# A nanobody against a Negativicutes amidase

A tryptophan in a long, proline-rich loop marks this binding site on the target, an N-acetylmuramoyl-L-alanine amidase from Negativicutes. All structures and effects described here come from computer prediction, not measurement.

Target sequence: MNRRDFIRLSAAVSLGFNLLPLFPLAKAAASPRIEGWEPPIYRRFLQFTEYEKRPGTDRIVIHNTGFPTDKDSTAAEIHEFHQKNNGWAGIGYHYLIRKNGMIEQGRRPGMIGAHAYHYNKTSIGICLAGNFNLGQPTKEQLDSLKLLTAWLCEKYHLDPMKKGVIVGHRDLNDTDCPGDNLYSRLPKIRRYCRDFEH

Starting nanobody (VHH): QLQLQESGPGLVKPSETLSLTCTVSGGSINNEDYYWSWIRQPPGKGLEWIGHIVLSGYTNYNPSLKNRVTISVDTSKNQFSLKLSSVTAADTAVYYCARFRLGSRKPVSRGQGTLVTVSS

Numbering is sequential along each chain and follows no antibody scheme. In the starting model, binder residues W49 and R105 lie against that tryptophan, W37. Binder L47 and W49 make backbone hydrogen bonds with target E35, while binder Y35 and H52 rest on target P40. Every mutation is in the binder, and each variant is built on and compared with the current lead, initially the starting design.

## CDR3 beside the target helix

The first variant combines F to G at position 100 with G to Y at position 103. The phenylalanine grazes target I34, and the glycine brushes target D143, S144 and L147. The pair is predicted to bind worse and is dropped. In a shifted pose, binder G100 has no steady contact, while Y103 hydrogen-bonds to the backbone of target N100 and lies against G101, E140, D143 and S144. Either removing one ring or accommodating the other could be the cost.

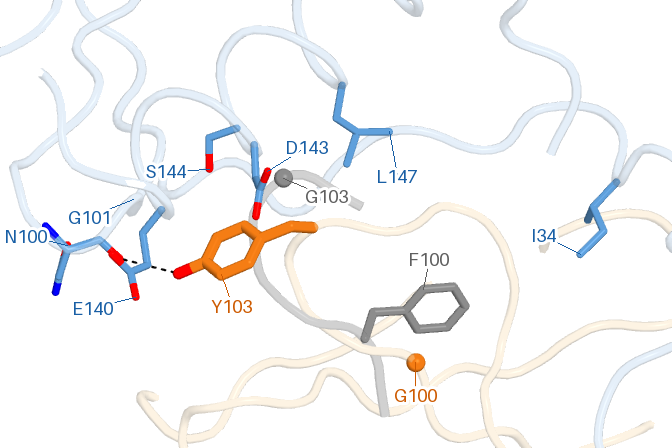
F to G at position 100 and G to Y at position 103 near target I34, N100, E140 and D143, with old side chains gray, new ones orange and target residues blue. In every panel, a dashed line is a polar contact in that particular model; some don't hold up in repeat predictions, and the text doesn't count them.

S to M at position 104 lengthens a side chain that only skims target L147. Predicted affinity stays about level, and the serine is retained. The pose shifts and binder R105 reaches target E197, but the methionine merely grazes target W37 and L147, probably burying too little surface to matter.

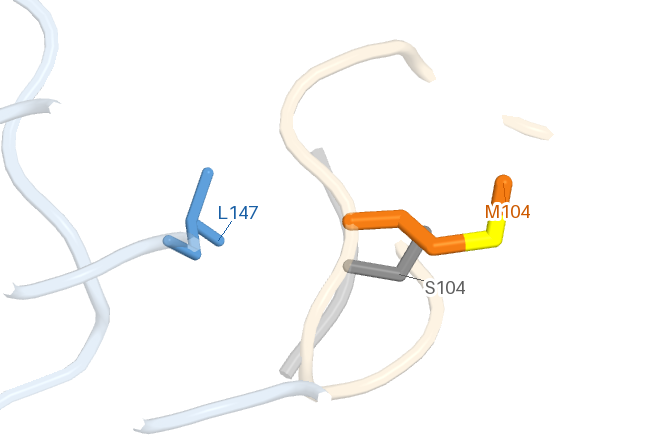
S to M at position 104, beside target L147.

## The CDR2 tip and the CDR3 loop

In CDR2, L to G at position 55 removes a side chain with no consistent target contact. This variant is predicted to bind better and becomes the current lead. The glycine only brushes target M102, but the binder resettles, bringing its V54 onto target P40 and its F100 onto target I34. Less bulk or a freer backbone may let neighboring residues fit more closely.

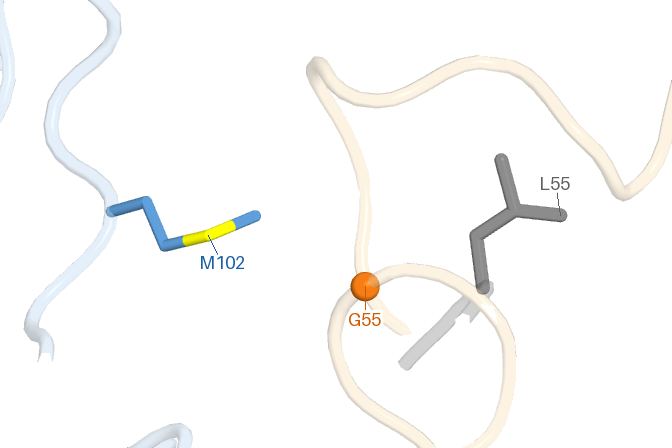
L to G at position 55 near target M102, with the old binder laid onto the new pose.

K to V at position 106 replaces a CDR3 lysine that rests on target S31. Predicted affinity rises, and the valine joins G55 in the current lead. It contacts target A26, S31 and P32, and a shift in pose sets binder I39, L47 and Y96 against target F23. A compact hydrophobic side chain plausibly suits this largely nonpolar stretch better than a long, charged one.

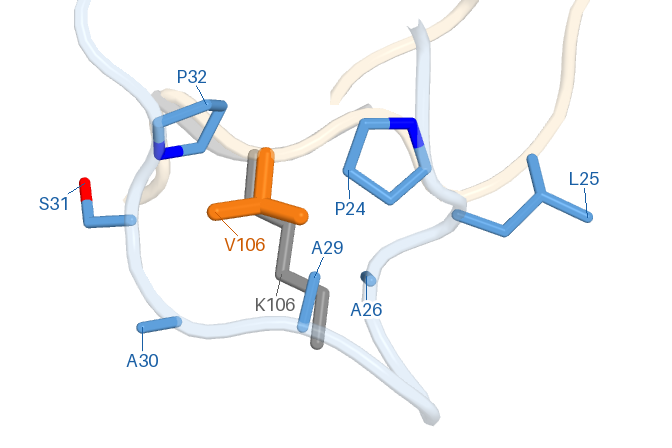
K to V at position 106 near target A26, S31 and P32, with the old binder laid onto the new pose.

G to T at position 103 alters a glycine whose backbone now hydrogen-bonds to target S144. The mutation is expected to make little difference and is not kept. As the pose shifts, threonine trades that bond for packing against target E140. Binder Y35 bonds to target W37 and binder Y58 reaches target R44, perhaps offsetting the loss of the framework contacts with target F23.

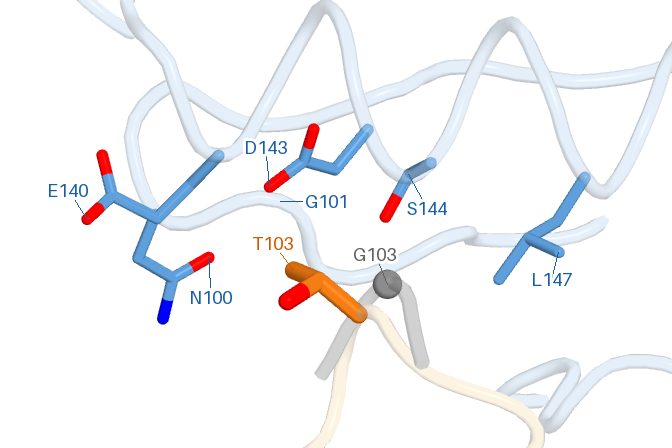
G to T at position 103, facing target E140, D143 and S144.

G to F at position 103 puts a ring on the same partner of target S144. Predicted affinity falls sharply, so the glycine stays. The phenylalanine lies against target E140 and D143, the pose moves, and the S144 bond and F23 contacts disappear. Threonine loses those too, so the likelier problem is a bulky, nonpolar ring beside two acidic side chains. The earlier tyrosine variant fits this reading, though it carries a second mutation.

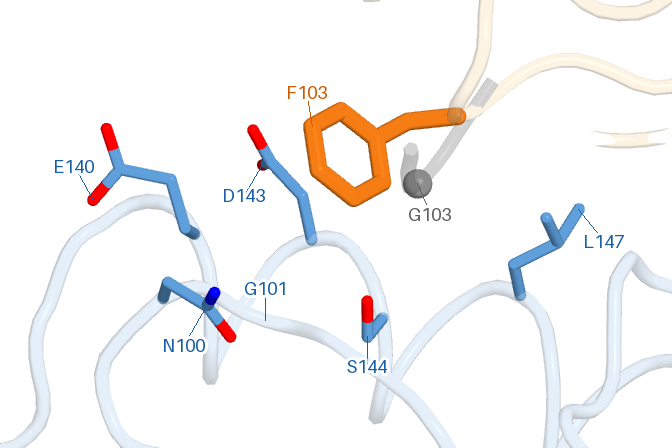
G to F at position 103, facing target E140, D143 and S144.

## Rings around target P40

Y to F at position 35 takes the hydroxyl off a CDR1 ring that sits on target P40. The change is expected to hurt and is set aside. The new ring keeps P40 and adds target W37, but binder V54 leaves P40, binder N60 loses its bond to target R43, and binder L102 leaves target N100. The hydroxyl may help organize this area indirectly, since it has no steady bond to the target in the current lead.

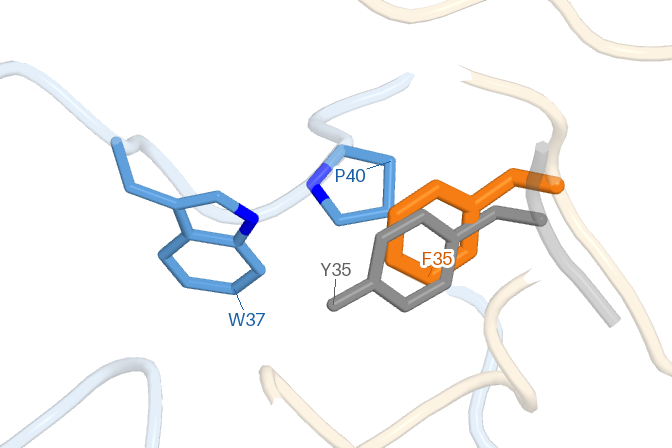
Y to F at position 35, with target W37 and P40.

Binder H52, in CDR2, also rests on target P40. With H to V at position 52, the design is predicted to bind far worse, and the histidine remains. Valine still touches P40 and CDR1 gains contacts, but binder V54, N60 and L102 lose their respective holds on target P40, I41 and N100. A short, branched side chain probably cannot support its surroundings as the flat, polar ring does.

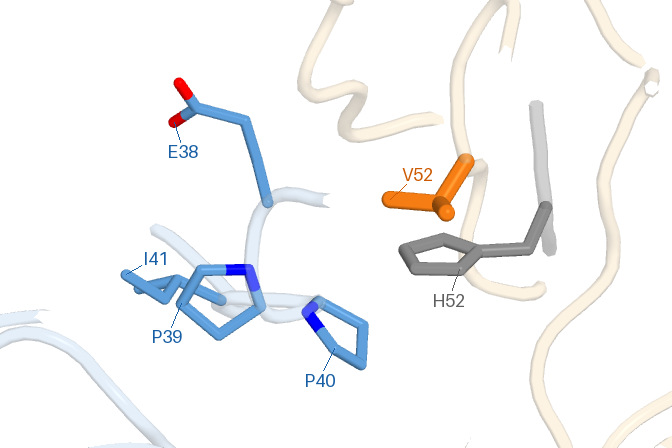
H to V at position 52, along target E38, P39, P40 and I41.

## The rim of the interface

S to G at position 104 strips the side chain from the serine that skims target L147. Predicted affinity drops, and the current lead stands. Glycine lightly touches target W37 and L147, and binder V106 and P107 gain target L25 and P24, so the contacts do not explain the result. Since methionine is tolerated here, glycine may simply leave CDR3 too flexible.

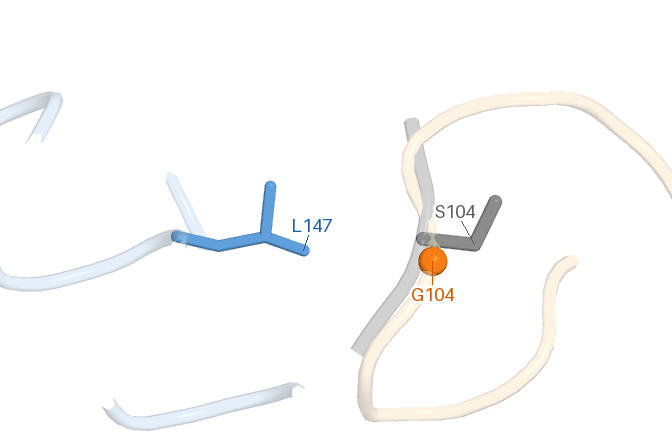
S to G at position 104, beside target L147.

Y to D at position 58 replaces a CDR2 ring lying against target Y42 and R43. The variant is predicted to bind worse and is not adopted. Aspartate keeps both neighbors and bonds to the R43 backbone, but the pose shifts, separating binder V54 from target P40 and binder N60 from R43. A broad aromatic face seems more useful here than a negative charge, even beside an arginine.

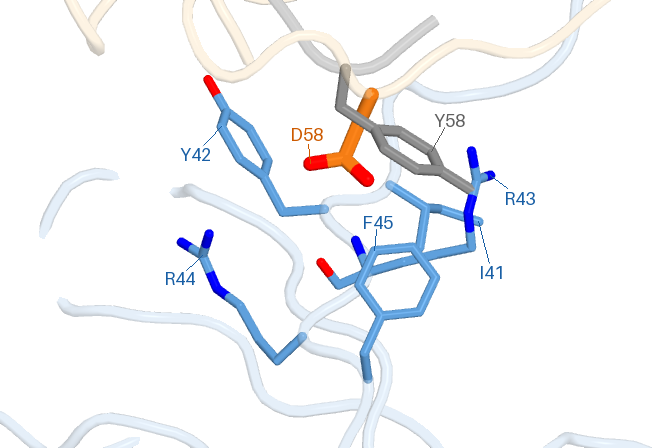
Y to D at position 58, with target Y42, R43 and R44.

In CDR1, E to L at position 32 changes a residue in glancing contact with target N100 and M102. Predicted binding is essentially unchanged, so the glutamate stays. Leucine touches the same pair just as lightly, suggesting that this side chain contributes little. The shifted pose gives up the contacts with target F23 at no evident cost.

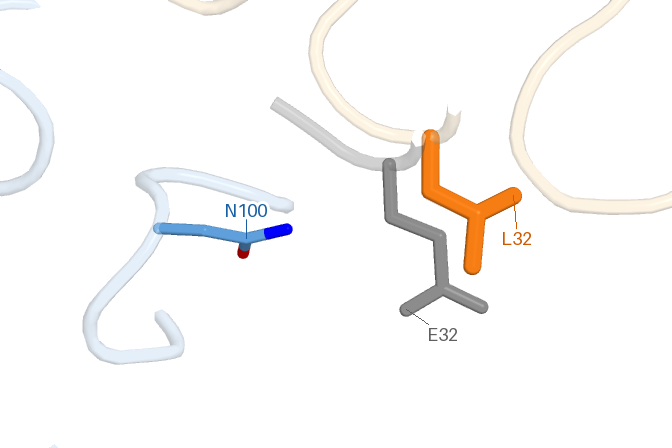
E to L at position 32, near target N100.

## Along the target loop from W37 to R43

Y to H at position 35 comes together with R to N at position 101. The tyrosine rests on target P40, while the CDR3 arginine has no steady target partner. Predicted affinity falls steeply, and neither mutation is kept. The model cannot place this binder reliably, so there are no contacts to interpret, and either mutation could be responsible.

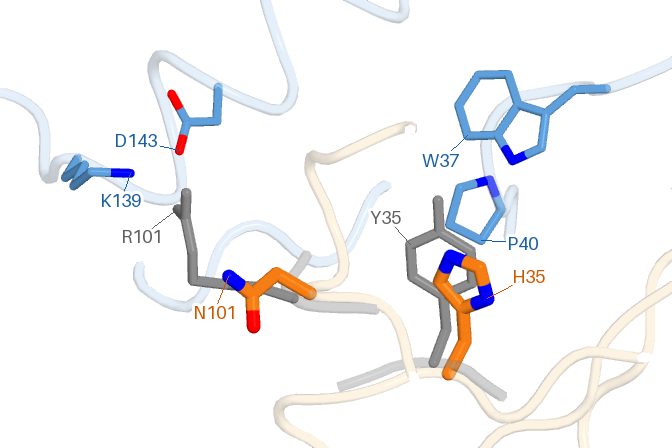
Y to H at position 35 and R to N at position 101, with target W37, P40, K139 and D143.

R to K at position 105 swaps an arginine that lies against target W37 and F196 and bonds to the backbone of target E197. This is expected neither to help nor to hurt, and the arginine is retained. Lysine keeps W37 and the backbone bond, exchanging F196 for target S31 and I34. Either long, positive side chain appears able to fill the role.

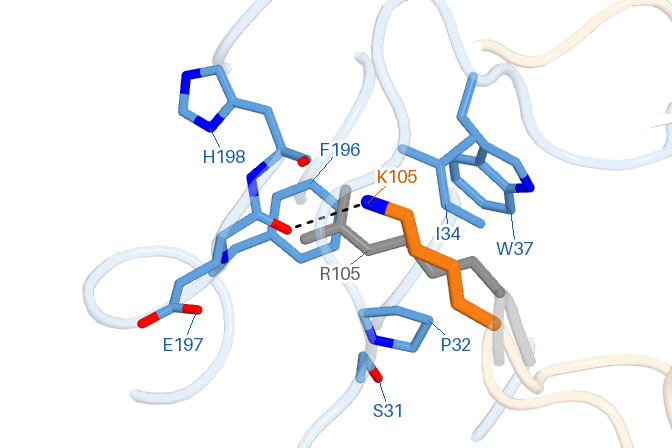
R to K at position 105, among target S31, I34, W37, F196 and E197.

Another variant pairs N to Y at position 60 with R to E at position 101. The asparagine hydrogen-bonds to target R43 and the I41 backbone, and the binder arginine makes no lasting contact. The pair is predicted to bind much worse and is discarded. In a shifted pose, tyrosine covers target P40, I41 and Y42 but makes neither bond, and glutamate finds no partner. The lost bonds may matter, as may the charge reversal: both variants lacking binder R101 fare badly, though neither isolates it.

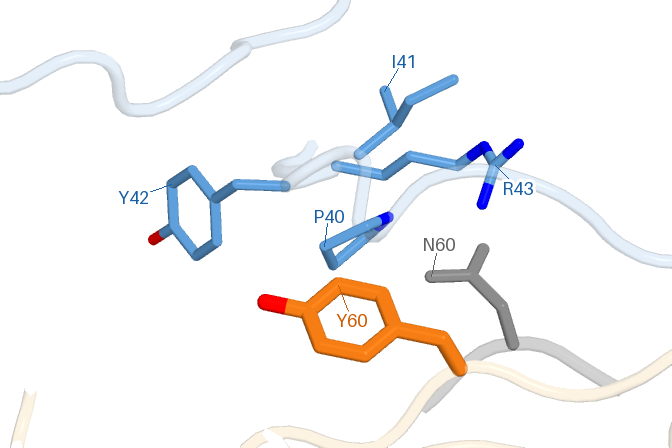
N to Y at position 60, along target P40, I41, Y42 and R43.

G to E at position 57 and Y to D at position 61 change two CDR2 residues that have no steady target contact. Predicted affinity rises, and both enter the current lead. Glutamate hydrogen-bonds to target Y42, while aspartate stays off the target. As the pose shifts, binder H52 gains target W37 and the E38 backbone, and the backbone of binder E32 bonds to target N100. Losses include the bond from binder N60 to target R43. The new Y42 bond is a plausible contributor, but the two mutations cannot be separated.

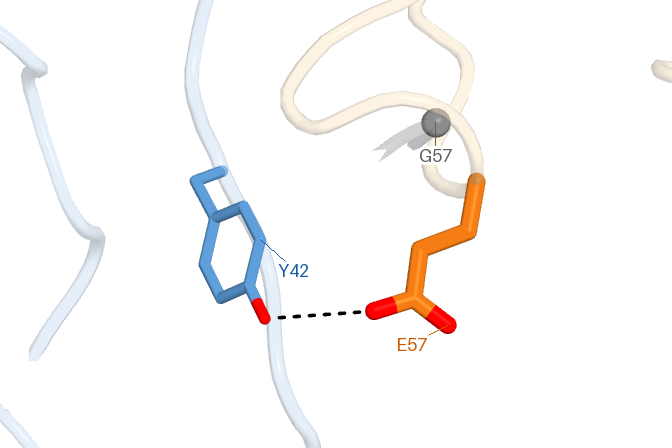
G to E at position 57, beside target Y42.

## The whole interface

The best design overall carries G55, E57, D61 and V106, and it is predicted to bind far better than the start, with a confidently modelled interface.

Final sequence: QLQLQESGPGLVKPSETLSLTCTVSGGSINNEDYYWSWIRQPPGKGLEWIGHIVGSEYTNDNPSLKNRVTISVDTSKNQFSLKLSSVTAADTAVYYCARFRLGSRVPVSRGQGTLVTVSS

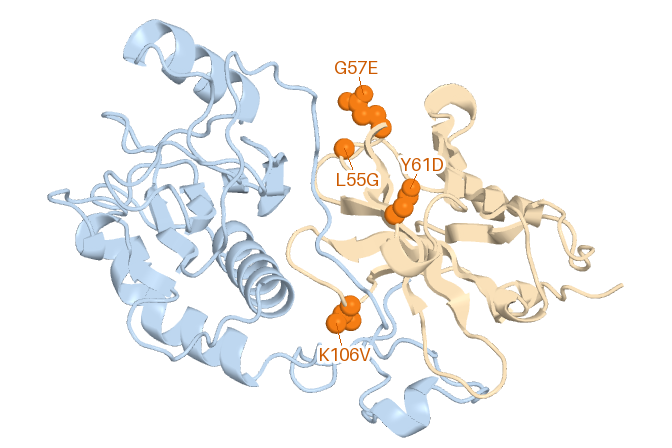
The final complex, with the target pale blue, the binder pale orange and side chains that differ from the start as orange spheres.

The predictions favor a binder that follows the target loop from S31 to R44. Binder I39, L47 and W49, never varied here, supply nonpolar packing and backbone pairing around target I34 and E35. At target P40, the preferred partners are tyrosine at binder position 35 and histidine at 52. Further along, the models favor an aromatic ring at 58 and retain asparagine at 60, bonded to the target I41 backbone. Glycine at 55 is expected to help, as are the acidic residues at 57 and 61 taken together.

In CDR3, the predictions favor a small residue at 103, arginine or lysine at 105 against target W37, and compact, nonpolar valine at 106. They argue against a large ring at 103, glycine at 104, phenylalanine at 35, valine at 52 and aspartate at 58. Replacing binder N60 or R101 also looks risky, although that evidence comes only from paired mutations.